# Swaps in an antibody Fv against a phage DNA-binding domain protein

An aspartate on a short helix, ringed by heavy-chain residues in the starting model, marked the site on this target, a DNA-binding domain protein from unclassified Caudoviricetes. All structures and effects of swaps described here were predicted by computation, not measured.

Target sequence: MNNEEVISLIKIYIDDHFAGSQSQYAESMNVSPQFVSAVLRNKKSPSKQMMEHIGVEKIVTTSYKSK

Starting Fv: VH: QVQLQQSGAELVRPGASVTLSCKASGYDLNIRAMHWVKQTPVHGLEWIGTISKLPDKTAYNQKFKGKAILTAGKSSSTAYMELRSLTSEDSAVYYCTGSHDTKRYWGQGTLVTVSA VL: DVVMTQTPLSLPVSLGDQASISCRSSQSLLDSQGETYVHWYLQKPGQSPNLLIYKTSERASGVPDRFSGSGSGTDFTLKISRVEAEDLGVYFCSQLYTGRFTFGGGTKLEIK

Computed backbone of the complex, before any changes:
Amino acid sequence: MNNEEVISLIKIYIDDHFAGSQSQYAESMNVSPQFVSAVLRNKKSPSKQMMEHIGVEKIVTTSYKSK
Amino acid sequence: QVQLQQSGAELVRPGASVTLSCKASGYDLNIRAMHWVKQTPVHGLEWIGTISKLPDKTAYNQKFKGKAILTAGKSSSTAYMELRSLTSEDSAVYYCTGSHDTKRYWGQGTLVTVSA
Amino acid sequence: DVVMTQTPLSLPVSLGDQASISCRSSQSLLDSQGETYVHWYLQKPGQSPNLLIYKTSERASGVPDRFSGSGSGTDFTLKISRVEAEDLGVYFCSQLYTGRFTFGGGTKLEIK
């Protein structure tokens, strides 16, 4: 699952439970509305609580390329 | 295209229970929520509760706790509402409703008539 | 729970009249980003409710421009500039902003 798919699930939850209000969702996740906006614009990763809430986990892989 | 098809009208006796269904097409109940709403001439539209699998929880209007039980089928295509210990106050039209792409879809409604 | 109070309960009109329906919420529905979340529905006889206006002022797809919504905070208005026969029925305001769905009592738009 990529970032855009995760963002889509979060948007669906916000729409279905808060009529699209990012600030009500942010309050429920104990984060700022500005943070939720940044996540939805793909500028920041969701918080741990936000990810756990929709049943996802962030996996980070590191790789190196020669110059 | 989203379609919400509800089960047919029910004529039931006081004290009985009934289960209403809402079959969803083009609406994935694994990721989207379903709301149930009661309509009477006296009280208008009243929210009964919300069933969701993402997260897996059900929320109820306190007025309907113990009266209504919301469940979803294994295939995630059908939502159910059981109404228990029916009285004449439960006679109403019952709707399922969900949103998709800024539009709200409603089932056609199920009339429940509780009569001795 | 948020109480939504609609007025009037009945609104008799002649075709071509302007109509105005009021909805008041028992608490503010204005979020921290300046958006408000009142929706308006029309229920025609024998039908389920159908969305007209979302987020206070946005017309749903296919809704004619004679319908307009306005308001902020606790006071909201639906206006119909020229009533047509297809507009008759019961209008409801609603909110889900608080996570708990509540509805106004309805306004019946009917011919004088």

Numbering is sequential along each chain, and antibody residues are labelled heavy or light. At the start, target D16 formed a salt bridge with heavy R32 and hydrogen bonds with heavy A33, H35 and S99. Heavy CDR-H2 lay against a largely hydrophobic helical patch, while the light chain covered the stretch from target H17 to Q24.

## Design 1: heavy P55I

Heavy P55, in CDR-H2, rested against target Y13 and H53. The P55I form was predicted to grip the target more tightly than the starting Fv and became the best design so far. Isoleucine kept both contacts and added target I54, while light S32 gained a hydrogen bond to target S23. The longer, branched side chain probably covered the hydrophobic patch more fully.

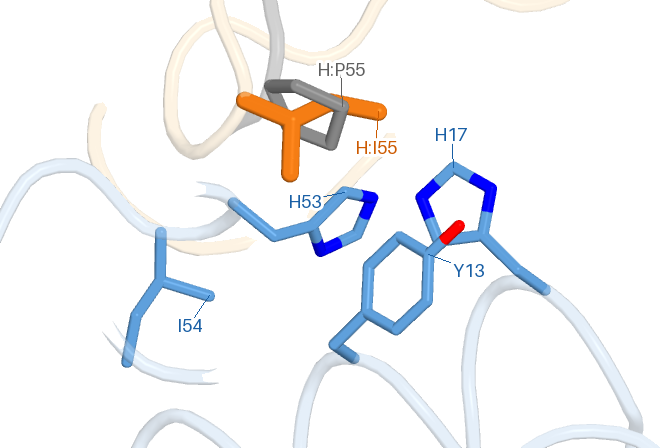
Heavy P55I beside target Y13, H17, H53 and I54, with the old side chain gray, the new one orange and target residues blue. These views use one predicted model apiece and draw its polar contacts as dashes; the description keeps to bonds found in a majority of the models.

## Design 2: light Y37H

Light Y37, in CDR-L1, lay along the target loop of A19, G20 and S21. Built from the best design so far, the Y37H variant was predicted to be much the weaker binder and was dropped. Histidine made no steady contact and the pose shifted, separating heavy L54 from target I54 and costing light Y97 its contact with target S21 and hydrogen bond to Q24. In this setting, the larger ring apparently helped seat the Fv.

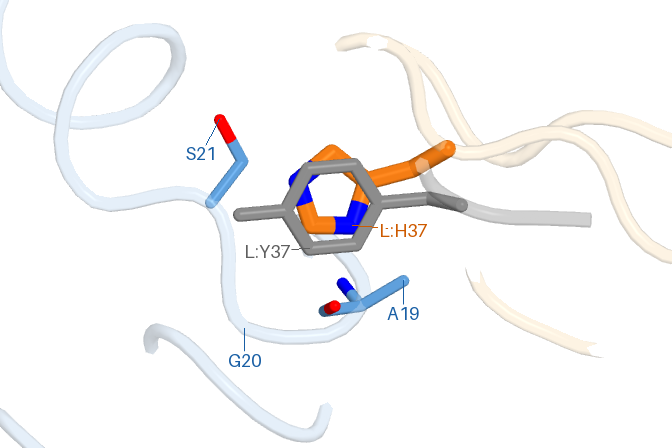
Light Y37H beside target A19, G20 and S21.

## Design 3: heavy R32Y

Heavy R32, in CDR-H1, touched target I12 and formed the salt bridge with D16. Carrying R32Y, the Fv had a far weaker predicted interaction than the best design so far, and arginine was retained. The variant could not be placed reliably on the target. Loss of the positive charge facing the aspartate was a likely cause.

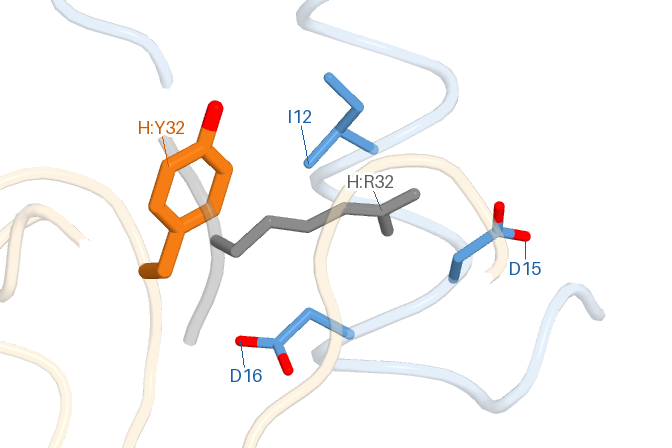
Heavy R32Y near target I12, D15 and D16.

## Design 4: heavy L54K, I55D and S99Y

In CDR-H2, heavy L54 touched target L9 and I54, and heavy I55 touched target Y13, H53 and I54. Heavy S99, in CDR-H3, hydrogen-bonded to target D16. The triple variant was expected to bind far more weakly than the best design so far and was set aside. No dependable complex emerged. Charges on the hydrophobic patch or crowding beside target D16 could each have been responsible.

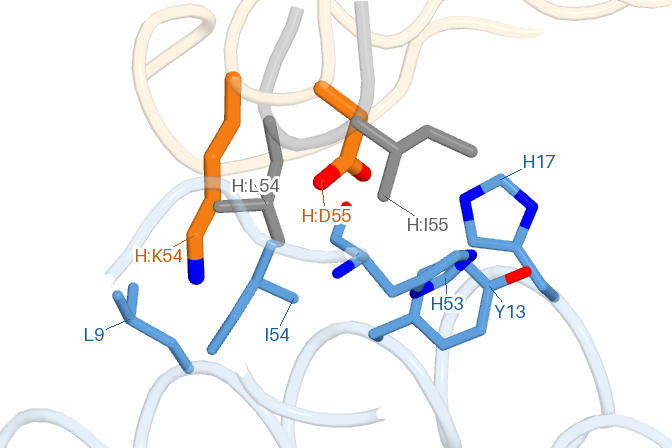
Heavy I55D and L54K, laid onto the earlier pose, with target L9, Y13, H17, H53 and I54.

## Design 5: heavy I31L, light Y37H and light Y97F

Heavy I31, in CDR-H1, contacted target L9 and I12, and light Y37 covered target A19 to S21. Light Y97, in CDR-L3, touched target S21 and hydrogen-bonded to Q24. This variant was predicted to associate far less readily than the best design so far and was discarded. Its position on the target was uncertain. Light Y37H had been damaging alone in the same background, so the other swaps could not be judged.

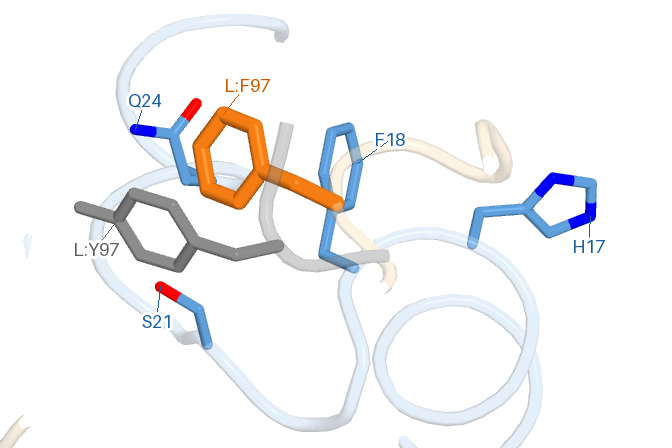
Light Y97F, laid onto the earlier pose, with target H17, F18, S21 and Q24.

## Design 6: light Y97R

Light Y97 lay against target S21 and Q24, hydrogen-bonding to the latter. The Y97R form was predicted to grip about as tightly as the best design so far and was not adopted. Arginine only grazed target Q24, and the bond from light S32 to target S23 disappeared. New contacts may have compensated: light D31 hydrogen-bonded to target S21, light L96 reached target A19, and the light G99 backbone paired with that of target H17.

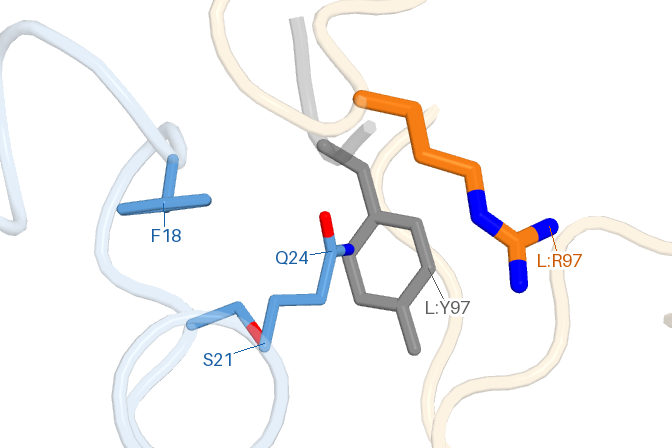
Light Y97R beside target F18, S21 and Q24.

## Design 7: light D31L

Light D31, in CDR-L1, only brushed target S21 and S23. Made from the best design so far, the D31L variant was by far the weaker predicted binder and was dropped. It had no reliable pose, and the sparse original contacts did not explain the loss. A small polar residue may suit these serines better than leucine does.

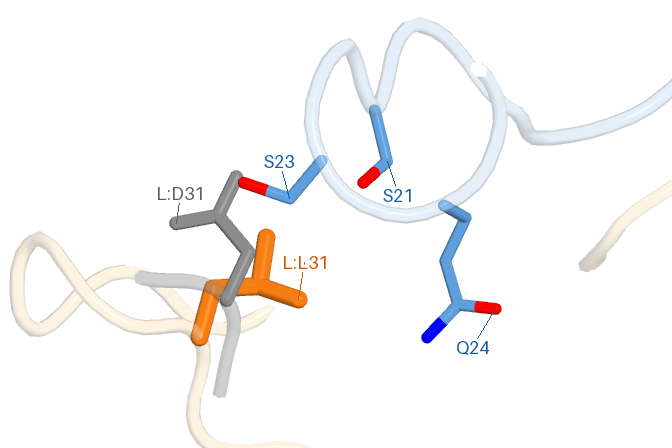
Light D31L, laid onto the earlier pose, with target S21, S23 and Q24.

## Design 8: light Y37L

Light Y37 spanned target A19, G20 and S21. With Y37L, the modelled interaction was far weaker than that of the best design so far, and tyrosine stayed. Leucine reached only target S21, and light Y97 lost its hydrogen bond to target Q24. A broad, flat ring probably fitted this loop better than a branched aliphatic group.

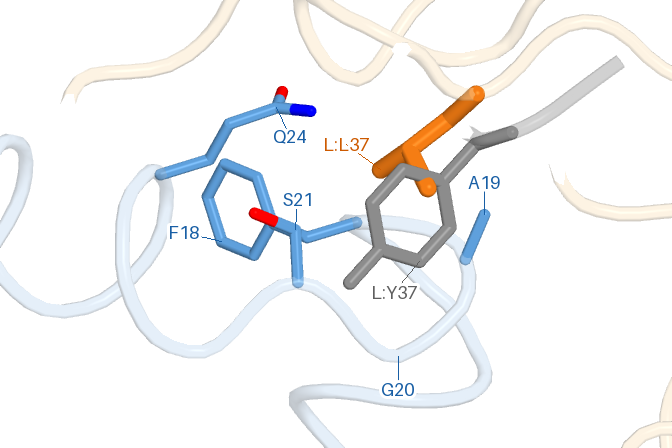
Light Y37L with target F18, A19, G20, S21 and Q24.

## Design 9: light T98D

Light T98, in CDR-L3, made only glancing contact with target F18 and Q24. The T98D variant was expected to bind more strongly than the best design so far and replaced it. Aspartate hydrogen-bonded to target Y13, lay against F18 and made a backbone-to-backbone hydrogen bond with H17. Light D31 settled onto target S23, and light H39 and L96 onto target A19, although light Y97 gave up its contact with target S21 and its bond to Q24. Closer seating of the light chain plausibly outweighed those losses.

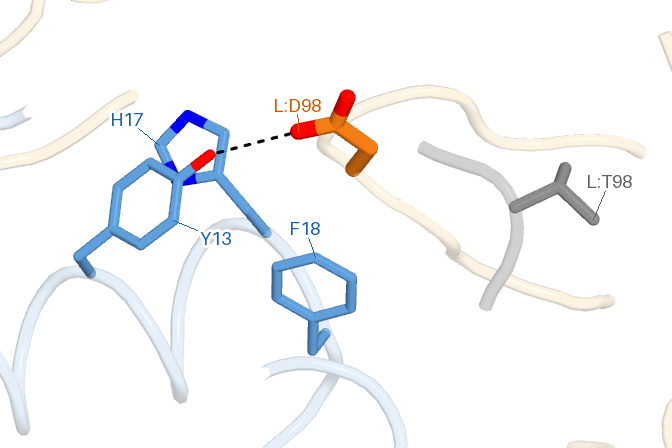
Light T98D, with the old binder laid onto the new pose, beside target Y13, H17 and F18.

## Design 10: heavy I55N, light D31Y and light Y97L

Heavy I55 covered target Y13, H53 and I54, and light D31 touched target S23. Light Y97 now contacted target F18 and Q24 and hydrogen-bonded to E27. The variant was predicted to associate much less readily than the best design so far and was not kept. Heavy N55 held only target H53, bonding to its backbone. Light Y31 touched target E27 instead of S23, and light L97 kept its packing without the hydrogen bond. Reduced hydrophobic coverage and altered polar contacts may both have contributed.

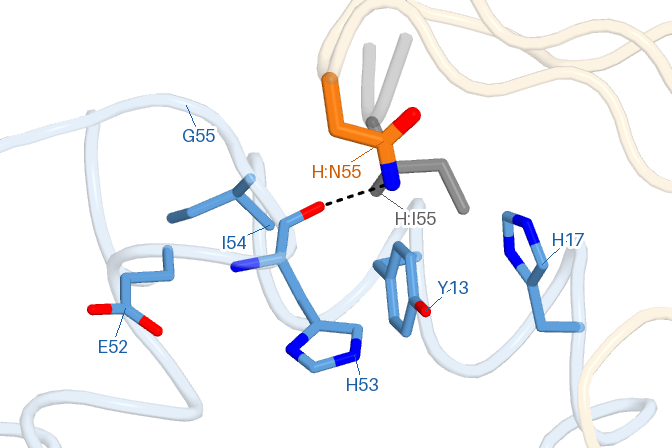
Heavy I55N with target Y13, H17, E52, H53, I54 and G55.

## Design 11: heavy S52F, heavy K103N and light Q33S

Heavy S52, in CDR-H2, scarcely reached target H17, and heavy K103, in CDR-H3, had no stable contact. Light Q33, in CDR-L1, rested on target P33. This form was predicted to grip more tightly and became the best design so far. Heavy F52 packed against target Y13 and H17, heavy N103 still lacked a partner, and light S33 skimmed target S23 and P33. Heavy L54 lost target L9, and heavy I55 lost target Y13. The new aromatic packing was a plausible source of the gain, but no swap was tested alone.

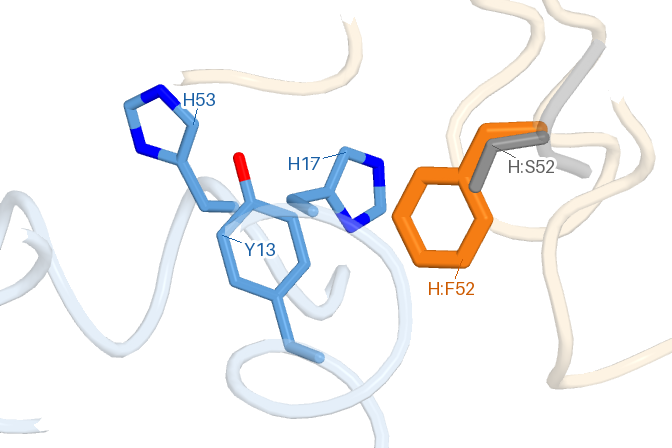
Heavy S52F beside target Y13, H17 and H53.

## Design 12: heavy Y27K

Heavy Y27, in CDR-H1, had only marginal contact with target D16. Derived from the best design so far, the Y27K variant was computed to be a far weaker binder and was discarded. No trustworthy pose was found. Direct contacts did not account for this, though the tyrosine may have supported the loop carrying heavy R32.

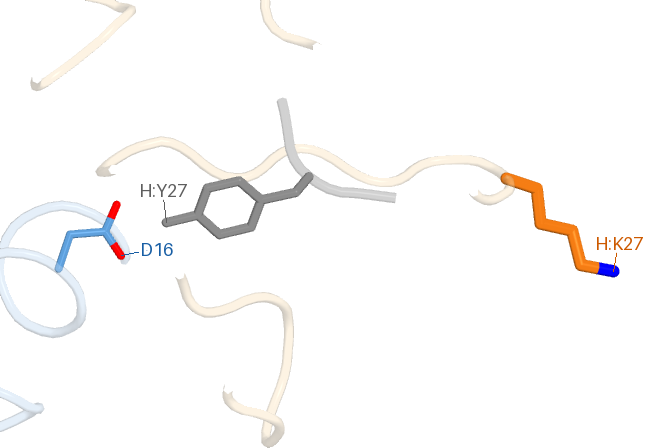
Heavy Y27K, laid onto the earlier pose, with target D16.

## Design 13: heavy R32F

Heavy R32 now formed salt bridges with target D15 and D16 while lying against I12. Carrying R32F, the Fv made a far weaker predicted interaction than the best design so far, so arginine remained. Phenylalanine kept only target I12. Neighbouring contacts rearranged: heavy K57 and light D98 gained hydrogen bonds to target Y13, and heavy L54 traded target I54 for L9, while heavy I31 lost target L9 and light H39 lost target A19. As with tyrosine, an aromatic ring apparently could not replace the charge.

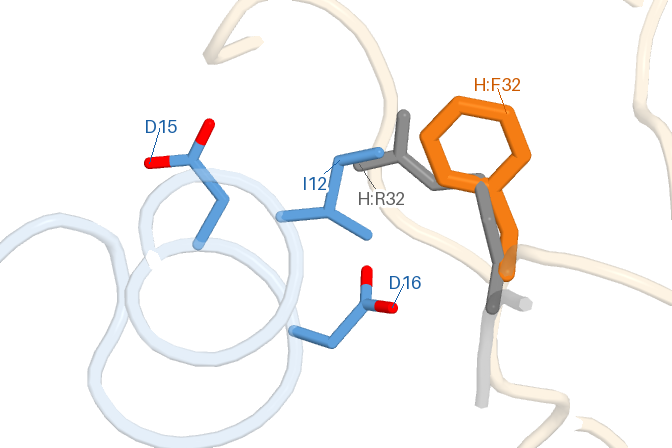
Heavy R32F near target I12, D15 and D16.

## Design 14: light G99M

Light G99, in CDR-L3, shared a backbone hydrogen bond with target H17. The G99M variant was expected to show far weaker binding than the best design so far and was dropped. Methionine preserved that bond and added packing against the histidine, but heavy R32 lost its salt bridge and packing with target D16. The added bulk may have nudged the target away from the heavy chain.

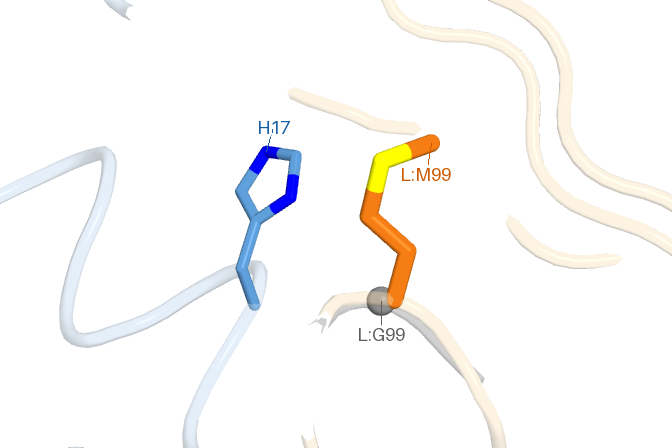
Light G99M beside target H17.

## Design 15: heavy I55V

Heavy I55 contacted target H53 and I54. The I55V variant was predicted to associate about as readily as the best design so far, which stayed unchanged. Valine touched only target I54, suggesting that a hydrophobic contact there was sufficient in this background.

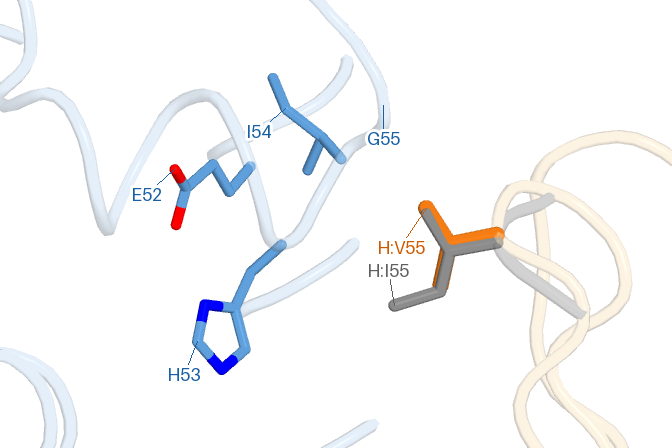
Heavy I55V with target E52, H53, I54 and G55.

## Design 16: heavy I55E, heavy H100Y and light F101L

Heavy I55 lay on target H53 and I54, heavy H100 in CDR-H3 grazed target D15, and light F101 in CDR-L3 had no lasting target contact. This form was predicted to grip far less tightly than the best design so far and was set aside. Heavy E55 instead touched target Y13 and hydrogen-bonded to H17, while the other new residues added no contacts. Heavy I31 lost target L9, and target D16 lost its packing with heavy R32 and its bond to heavy H35. A charge at the hydrophobic patch may have disturbed the fit, though the swaps were not separated.

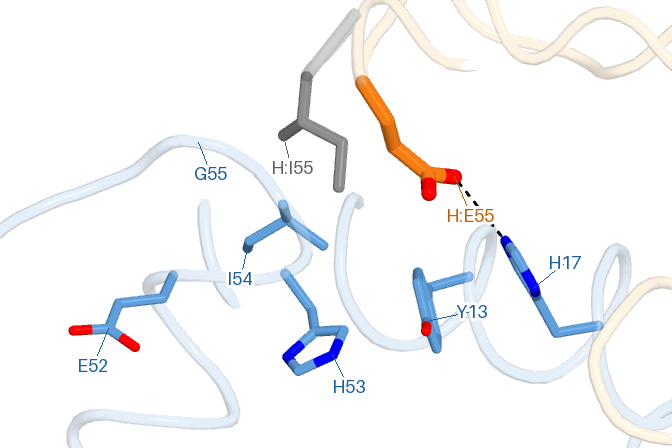
Heavy I55E with target Y13, H17, E52, H53, I54 and G55.

## Design 17: light Y37H

Light Y37 now rested on target S21 and Q24. Built from the best design so far, the Y37H variant was predicted to be neither clearly stronger nor weaker, and tyrosine was retained. Histidine kept both contacts and hydrogen-bonded to target S21. The contrast with design 2 suggested that the intervening swaps had seated the light chain so that a smaller ring could serve.

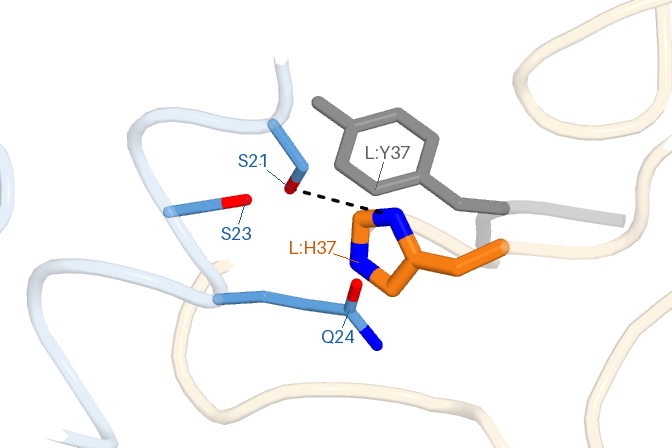
Light Y37H beside target S21, S23 and Q24.

## Heavy S52F, P55I and K103N with light Q33S and T98D

Design 11 was the best overall, carrying its own swaps and those of designs 1 and 9. It was predicted to bind far more strongly than the starting Fv, through a confidently modelled interface.

Final Fv: VH: QVQLQQSGAELVRPGASVTLSCKASGYDLNIRAMHWVKQTPVHGLEWIGTIFKLIDKTAYNQKFKGKAILTAGKSSSTAYMELRSLTSEDSAVYYCTGSHDTNRYWGQGTLVTVSA VL: DVVMTQTPLSLPVSLGDQASISCRSSQSLLDSSGETYVHWYLQKPGQSPNLLIYKTSERASGVPDRFSGSGSGTDFTLKISRVEAEDLGVYFCSQLYDGRFTFGGGTKLEIK

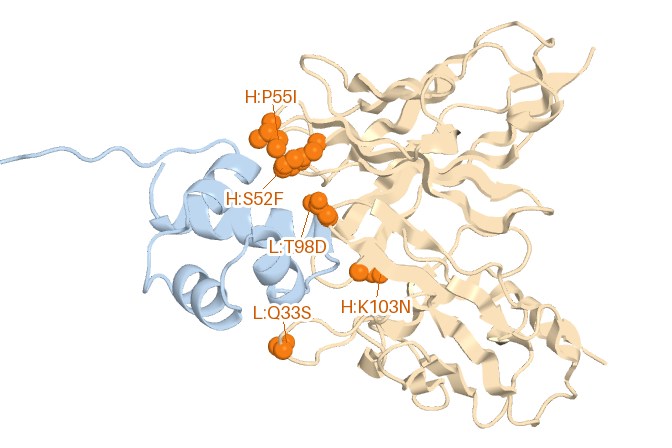
The whole final complex, with the target pale blue, the binder pale orange and side chains that differ from the start as orange spheres.

## What the target wanted from a binder

The predictions favored arginine at heavy 32, facing target D15 and D16, supported by hydrogen bonds from heavy A33, H35 and D101. They also favored aliphatic side chains at heavy 31, 54 and 55 over target L9, H53 and I54, with isoleucine or valine serving at heavy 55. An aromatic ring at heavy 52 fitted against target Y13 and H17, although its benefit was never isolated.

On the light chain, the favored arrangement placed aspartate at 98 and glycine at 99 against the backbone of target H17, with light H39 and L96 on target A19. Aspartate at light 31 and a flat ring at light 37 met the target's polar stretch from S21 to Q24. Tyrosine was the safest choice at light 37, histidine being tolerated only in the later background, while light 97 accepted arginine when tested.

The predictions disfavored aromatic replacements for heavy R32, methionine at light 99, leucine at light 31 or 37, and lysine at heavy 27. Polar or acidic residues at heavy 55 also appeared only in much weaker predicted binders, though always alongside other swaps.